The starting design is a 119-residue nanobody (VHH) that sits against a largely helical patch of the protein phosphatase ImpM from Ideonella sakaiensis, making most of its contacts through CDR2 and CDR3. All structures and outcomes here come from computation, not experiment.

Target sequence: MALGLYGKLPCQGDFVSRRLPWEFTQAWDDWLQAGLAQARTAIGADWHQTYLTAPLWRFQLAPGVLGAGGWAGLWFASVDRVGRQFPLTLVEPLPEGWRDRYVVLEQDEAYFPVEDVALRGLDPRIAFDAFDRSIESRSLLASVPSAALASVSSGLEAVSIDIDQIGARLLRLAADVDAGAALRTAQTAGRAESCFFTWGNEHHGPMLLRCSGLPSAAEFRGFLDGRWP

Starting design: QVQLVESGGGLVQAGGSLRLSCAASGSDFSSSTLGWYRQAPGKQRELVAAINRLGSKLYADSVKGRFTISRDNAKNTVYLQMNSLKPGDTAVYYCNLKERDGLDEEQYWGQGTQVTVSS

In silico complex, binder last:
Amino acid sequence: MALGLYGKLPCQGDFVSRRLPWEFTQAWDDWLQAGLAQARTAIGADWHQTYLTAPLWRFQLAPGVLGAGGWAGLWFASVDRVGRQFPLTLVEPLPEGWRDRYVVLEQDEAYFPVEDVALRGLDPRIAFDAFDRSIESRSLLASVPSAALASVSSGLEAVSIDIDQIGARLLRLAADVDAGAALRTAQTAGRAESCFFTWGNEHHGPMLLRCSGLPSAAEFRGFLDGRWP
Amino acid sequence: QVQLVESGGGLVQAGGSLRLSCAASGSDFSSSTLGWYRQAPGKQRELVAAINRLGSKLYADSVKGRFTISRDNAKNTVYLQMNSLKPGDTAVYYCNLKERDGLDEEQYWGQGTQVTVSS
């Protein structure tokens, strides 16, 4: 499956969506809109600077977080042609039967080339069709060992995962940390979890967030300014 | 005019450590992807490590766990910490800077610094 995209980028006047089902895009948009709205209020006068310098976040969503399937992707602060703010997300579905102990999000080999291409989207001079073709040709799964893909679904369930108890587990990491080791240490529960990782920016070092379901709108500011409630 | 100057190479015994530095000028360093390559006599130049503008890192399998790439954007400098050196690490090490301008990419290379690991 190829990477889809959703959000805004400077070369386009409005939202773009490619290769993503409505169910993902709707839920993801709802989460981002609510999170951005609350973050803007909480951050206040520093909003513009904070948003535009926010770090890129990698993520992996277990089945049950957004529908029955799992997802892997990245998102980062973006704008449209006239400067209206909304993130750009690149994301693809995980195969059915995805091995739960292999976390794509920790794989710099998978992410390094995708991150490079993704950030080209912030250049207002790039043609959208050329950008979209370069995204379409990529996959976060291209570097995954075949052993991680060999498992057939052992009963990853169509069961609706109850997410009424949302927890966040934040780790602040040293700048030179082995993110894979940190993720393996944090990866213990079998619930419908989201994981987010960033190398940070000039203000914040690497951070790893593990949450039951998606982080709440009230927690969302942490993605932007590193100040988690 | 982009220039890259490597330093920190030398002779070291197996098991030892070296730290290479590469100072860049004339580039938009913070937006660039930085890398270290090496070339042993009679061999092709190979990637050792790379770090993108976000801090994501790649390593050749032969150096994983022993070498660490890092960058300091305030000093326009990229580093390679080389630990547990082996005679097979003997090579000329080159700094590489890749600069994006829209759809284009330009690469720049340093002159190289010799690393020699003795038994």

Residues are numbered sequentially along each chain, not by an antibody scheme. The binder's Thr33, Ala50, Asn52 and Leu58 gather around target Phe112, while its Asn52 and Ser56 hydrogen-bond to target Glu115. Binder Arg53 and Leu54 rest on target Leu119. In CDR3, Arg100 and Asp101 form salt bridges with target Asp116 and Arg125 respectively, and Leu103 lies against target Ile126. Each new design is made from the best so far, called the working design, and compared with it.

For L58N with Y59R, the predicted outcome is a large gain of affinity. Binder Tyr59 has no lasting contact, whereas Arg59 lies against target Trp199 and hydrogen-bonds to the backbone of Val177. Binder Asn58 stays on target Phe112 but exchanges Glu109 for Asp108. A long, positive side chain plausibly suits this acidic region with its tryptophan, though the two swaps cannot be credited separately. Both enter the working design.

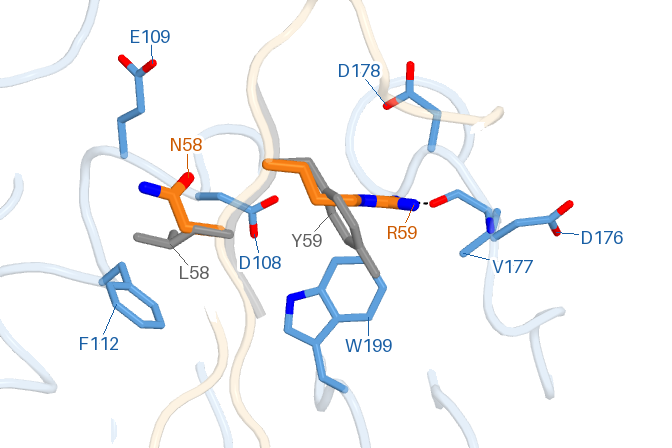
L58N and Y59R near target Asp108, Phe112, Val177 and Trp199, with old side chains in gray, new ones in orange and target residues in blue. In every panel, a dashed line is a polar contact in that particular model; the text goes by what most predictions agree on, which may be fewer bonds.

The A50F variant, modelled in complex with the target, is seemingly a weaker binder. Either side chain touches target Phe112, so the ring finds no new partner, and binder Lys64 loses contact with target Asp178. The extra bulk may crowd a spot that is already well filled. Ala50 stays.

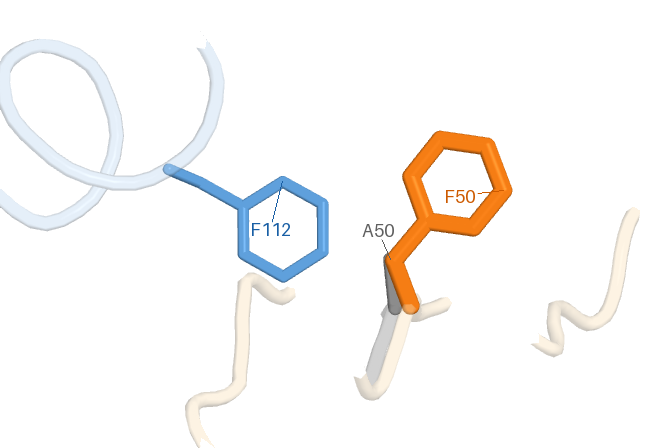
A50F beside target Phe112.

The interaction between the target and the R59I/L103G variant is predicted to suffer greatly. The variant cannot be placed reliably, so only the old contacts offer an explanation. Isoleucine cannot make the side-chain hydrogen bond from binder Arg59 to target Val177, and glycine removes the leucine that covers target Arg120, Ile126 and Ala130. Either loss could be responsible, and neither swap is kept.

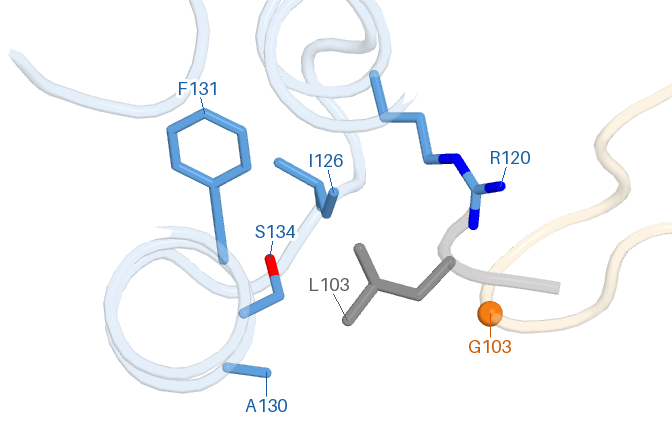
L103G, laid onto the earlier design's pose, near target Arg120, Ile126 and Ala130.

Of the working design and the T33S/N58G variant, the better predicted binder is the working design, by a wide margin. Binder Thr33 and Asn58 both press against target Phe112. After the swaps, Ser33 only grazes target Asp116, and Gly58 hardly reaches the ring. Shortening both side chains probably leaves that hydrophobic ring poorly covered.

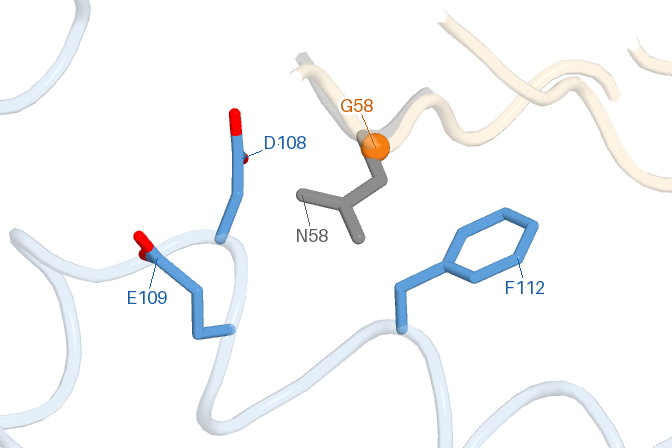
N58G near target Asp108, Glu109 and Phe112.

For R100I with G102P, the prediction is essentially no change in affinity. Binder Ile100 gives up the salt bridge to target Asp116 but touches Arg120 without charge repulsion. Binder Pro102 settles against target Asp123 and Ile126, which glycine only brushes, while its neighbour Leu103 loses its hold on target Arg120 and Ala130. Gains and losses may cancel, and the working design is unchanged.

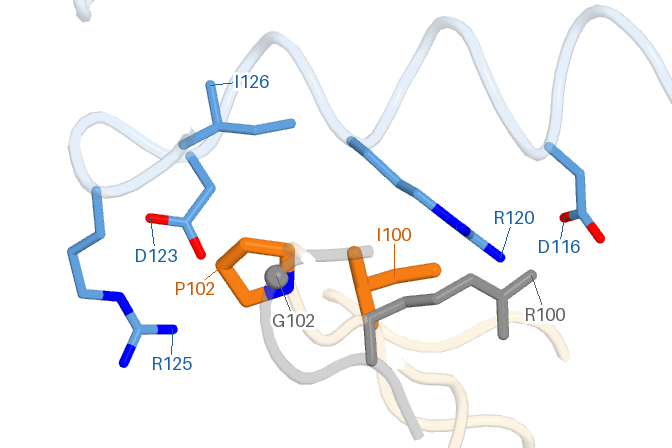
R100I and G102P near target Asp116, Arg120, Asp123 and Ile126.

Modelled with the target, the I51M/L54G variant appears to be a far weaker binder. In the working design, Leu54 fits among target Leu56, Phe76 and Leu119, while Ile51 makes little contact. The variant sits differently, with Met51 skimming target Trp22 and Gly54 loosely near target Tyr6 and Phe15. Losing the leucine's hydrophobic packing is a likely cause, but the methionine may contribute. Both swaps are dropped.

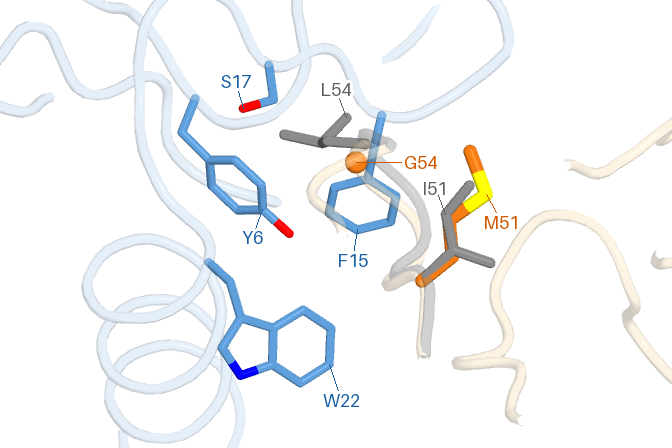
I51M and L54G, with the old binder laid onto the new pose, near target Tyr6, Phe15, Ser17 and Trp22.

With L54G and N58S, the computed interaction suffers badly. The binder again shifts, and its position 58 leaves target Asp108 and Phe112 for Trp22. The two displaced designs share L54G, which suggests that binder Leu54 anchors the pose, although that swap is not tested alone. The working design stands.

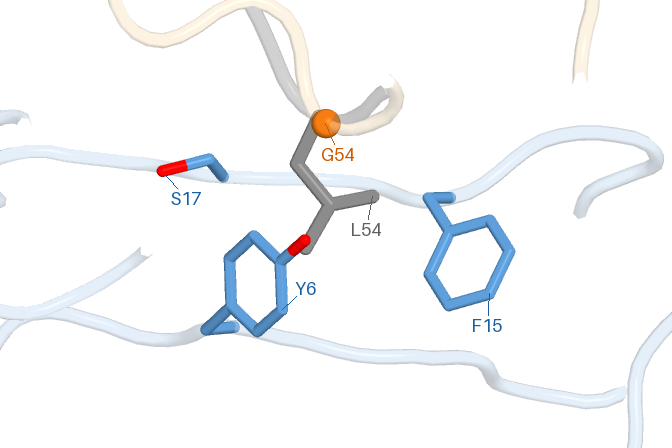
L54G, with the old binder laid onto the new pose, near target Tyr6, Phe15 and Ser17.

Between the working design and the N52D variant, the working design is expected to bind far better. Binder Asn52 lies against target Phe112 and Leu119 and hydrogen-bonds to Glu115, whereas the variant yields no dependable complex. Aspartate has nearly the same shape but cannot donate that bond, and it would probably bury a negative charge beside the glutamate. Asn52 is retained.

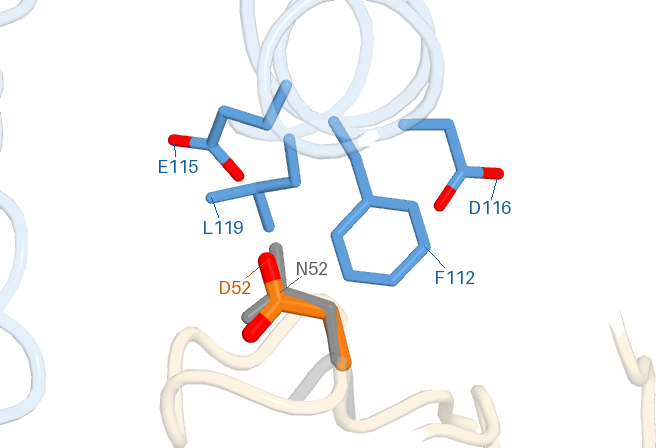
N52D, laid onto the earlier design's pose, among target Phe112, Glu115, Asp116 and Leu119.

For K57R with R59Y, the predicted outcome is a large loss of affinity. Binder Arg57 takes over the hydrogen bond to target Val177 and still touches Trp199, but the backbone bonds that Lys57 makes to target Arg58 and Trp199 are gone. Binder Tyr59 again finds no stable partner. An arginine at 57 apparently cannot do the work of both positions, and the pair is set aside.

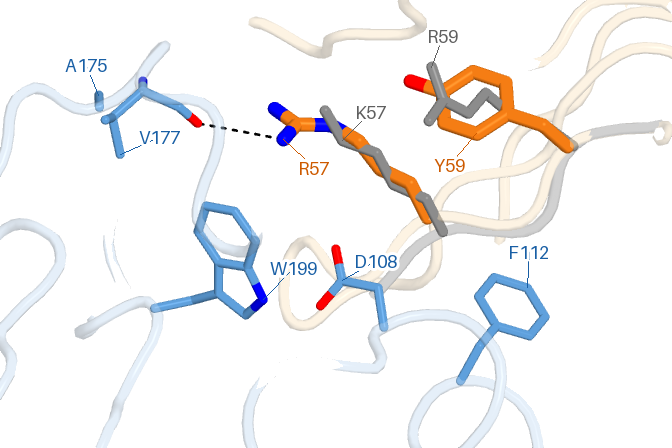
K57R and R59Y, with the old binder laid onto the new pose, near target Val177 and Trp199.

The S56P variant is seemingly a much weaker binder when modelled. Binder Ser56 has only glancing contacts, including target Glu115 and Trp199, yet with proline there is no trustworthy placement. The contacts do not explain so large an effect; proline may force a backbone shape that CDR2 cannot accommodate. Ser56 remains.

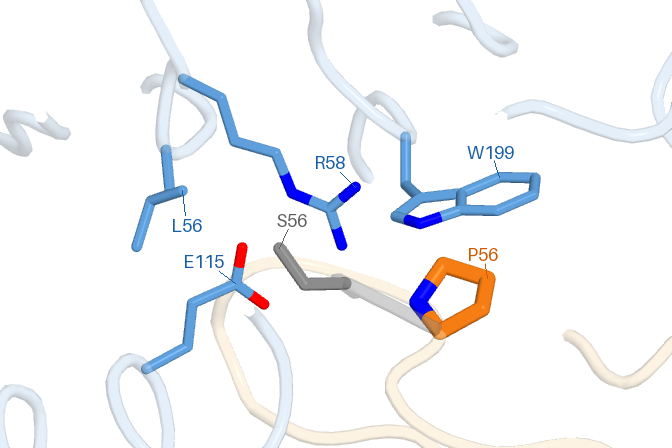
S56P near target Leu56, Arg58, Glu115 and Trp199.

The interaction between the target and the R100I variant is predicted to benefit. Binder Arg100 pairs with target Asp116 but also brings its positive charge close to target Arg120. Isoleucine keeps the packing against Arg120, and relief from repulsion seems to outweigh the lost salt bridge. Since R100I brings no gain when paired with G102P, the proline probably offsets it there. R100I joins the working design.

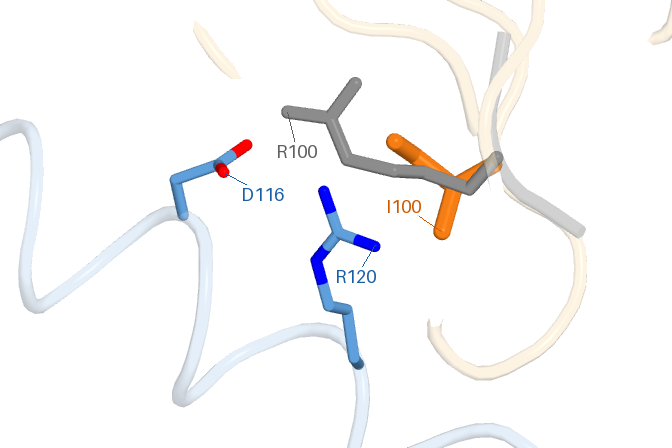
R100I beside target Asp116 and Arg120.

Of the working design and the L54H/N58D variant, the working design is by far the better predicted binder. Binder His54 still touches target Leu119 but loses Leu56 and Phe76, as might be expected of a polar ring in a hydrophobic site. Binder Asp58 stays on target Phe112 but puts a negative charge near Asp108 and Glu109. Both swaps could be costly, and neither is carried forward.

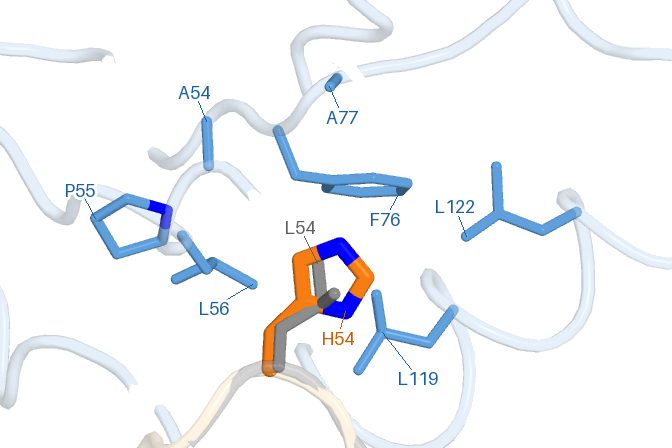
L54H among target Leu56, Phe76, Leu119 and Leu122.

For R53I, the predicted affinity is about the same. Binder Ile53 keeps the contact with target Leu119 and loses that with Leu122, while binder Asp104 gains a backbone hydrogen bond to target Arg120. The charge at position 53 seems to matter little. The working design keeps Arg53.

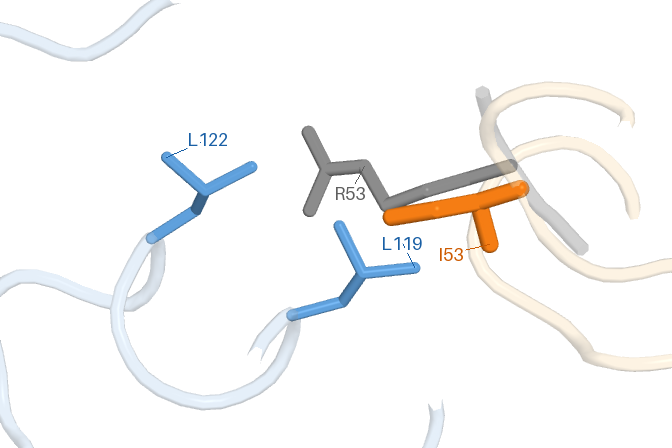
R53I beside target Leu119 and Leu122.

The G55Y/D101L variant, modelled in the complex, looks to be a stronger binder. Where binder Gly55 only skims target Trp199 and Gly200, Tyr55 lies against Asn201 and Glu202. Binder Leu101 makes no consistent contact, so the salt bridge to target Arg125 and the repulsion from Asp123 both disappear. The backbone of binder Gly102 and Asp104 also gains hydrogen bonds to target Arg120. The improvement could come from the tyrosine, from CDR3 resettling, or from both. The pair enters the working design.

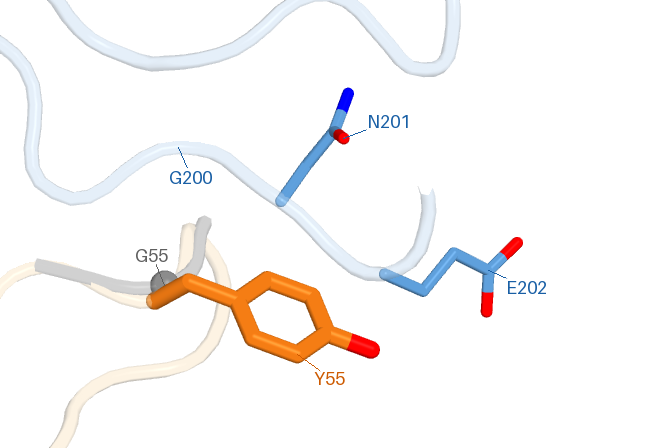
G55Y beside target Gly200, Asn201 and Glu202.

With L54F and K57R, the interaction is predicted to suffer. Binder Phe54 keeps the leucine's partners and adds target Leu122, while binder Arg57 stays on target Trp199 but loses the backbone bond to target Arg58. The ring may be too bulky, or the lost bond may matter, since it is missing from both designs with K57R. Neither swap is kept.

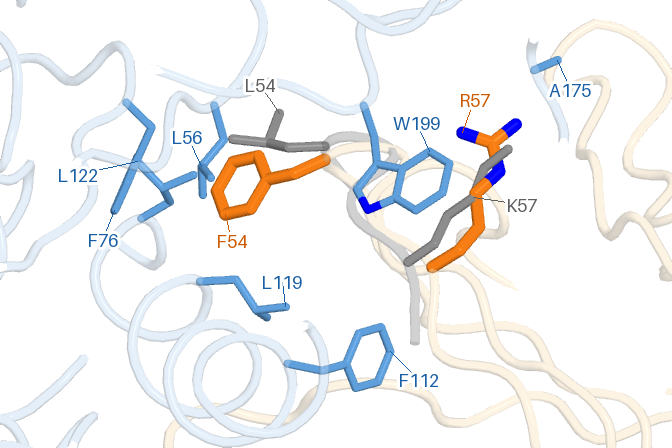
L54F and K57R near target Leu56, Phe76, Leu119, Leu122 and Trp199.

The best design overall carries G55Y, L58N, Y59R, R100I and D101L. Its interface is modelled with confidence, and it is predicted to bind far better than the starting design.

Final design: QVQLVESGGGLVQAGGSLRLSCAASGSDFSSSTLGWYRQAPGKQRELVAAINRLYSKNRADSVKGRFTISRDNAKNTVYLQMNSLKPGDTAVYYCNLKEILGLDEEQYWGQGTQVTVSS

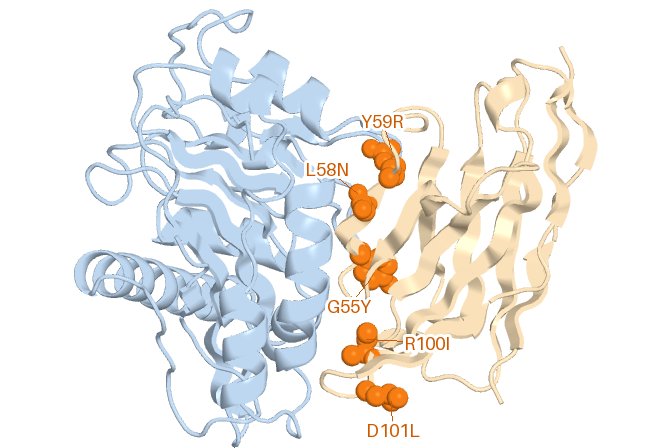
The whole final complex, with the target in pale blue, the binder in pale orange and the side chains that differ from the start as orange spheres.

The predictions favor a binder whose CDR2 carries the interface. They favor leucine at 54 among target Leu56, Phe76 and Leu119, a neutral hydrogen-bond donor at 52 facing target Glu115, and modest side chains (Thr33, Ala50, Asn58) around target Phe112. Along the target loops bearing Val177, Trp199 and Asn201, the preferred binder residues are Tyr55, Lys57 and Arg59, though the evidence for each comes from paired swaps. In CDR3, they favor an uncharged, hydrophobic residue at 100 against target Arg120, with binder Leu103 kept on target Ile126 and Ala130.

The predictions argue against acidic residues at binder positions 52 and 58, a large ring at 50, proline at 56, and designs that cut 54, 58 or 103 down to glycine. At this largely acidic site, they favor charges that suit all their neighbours, since a salt bridge may not repay the cost of a like charge beside it.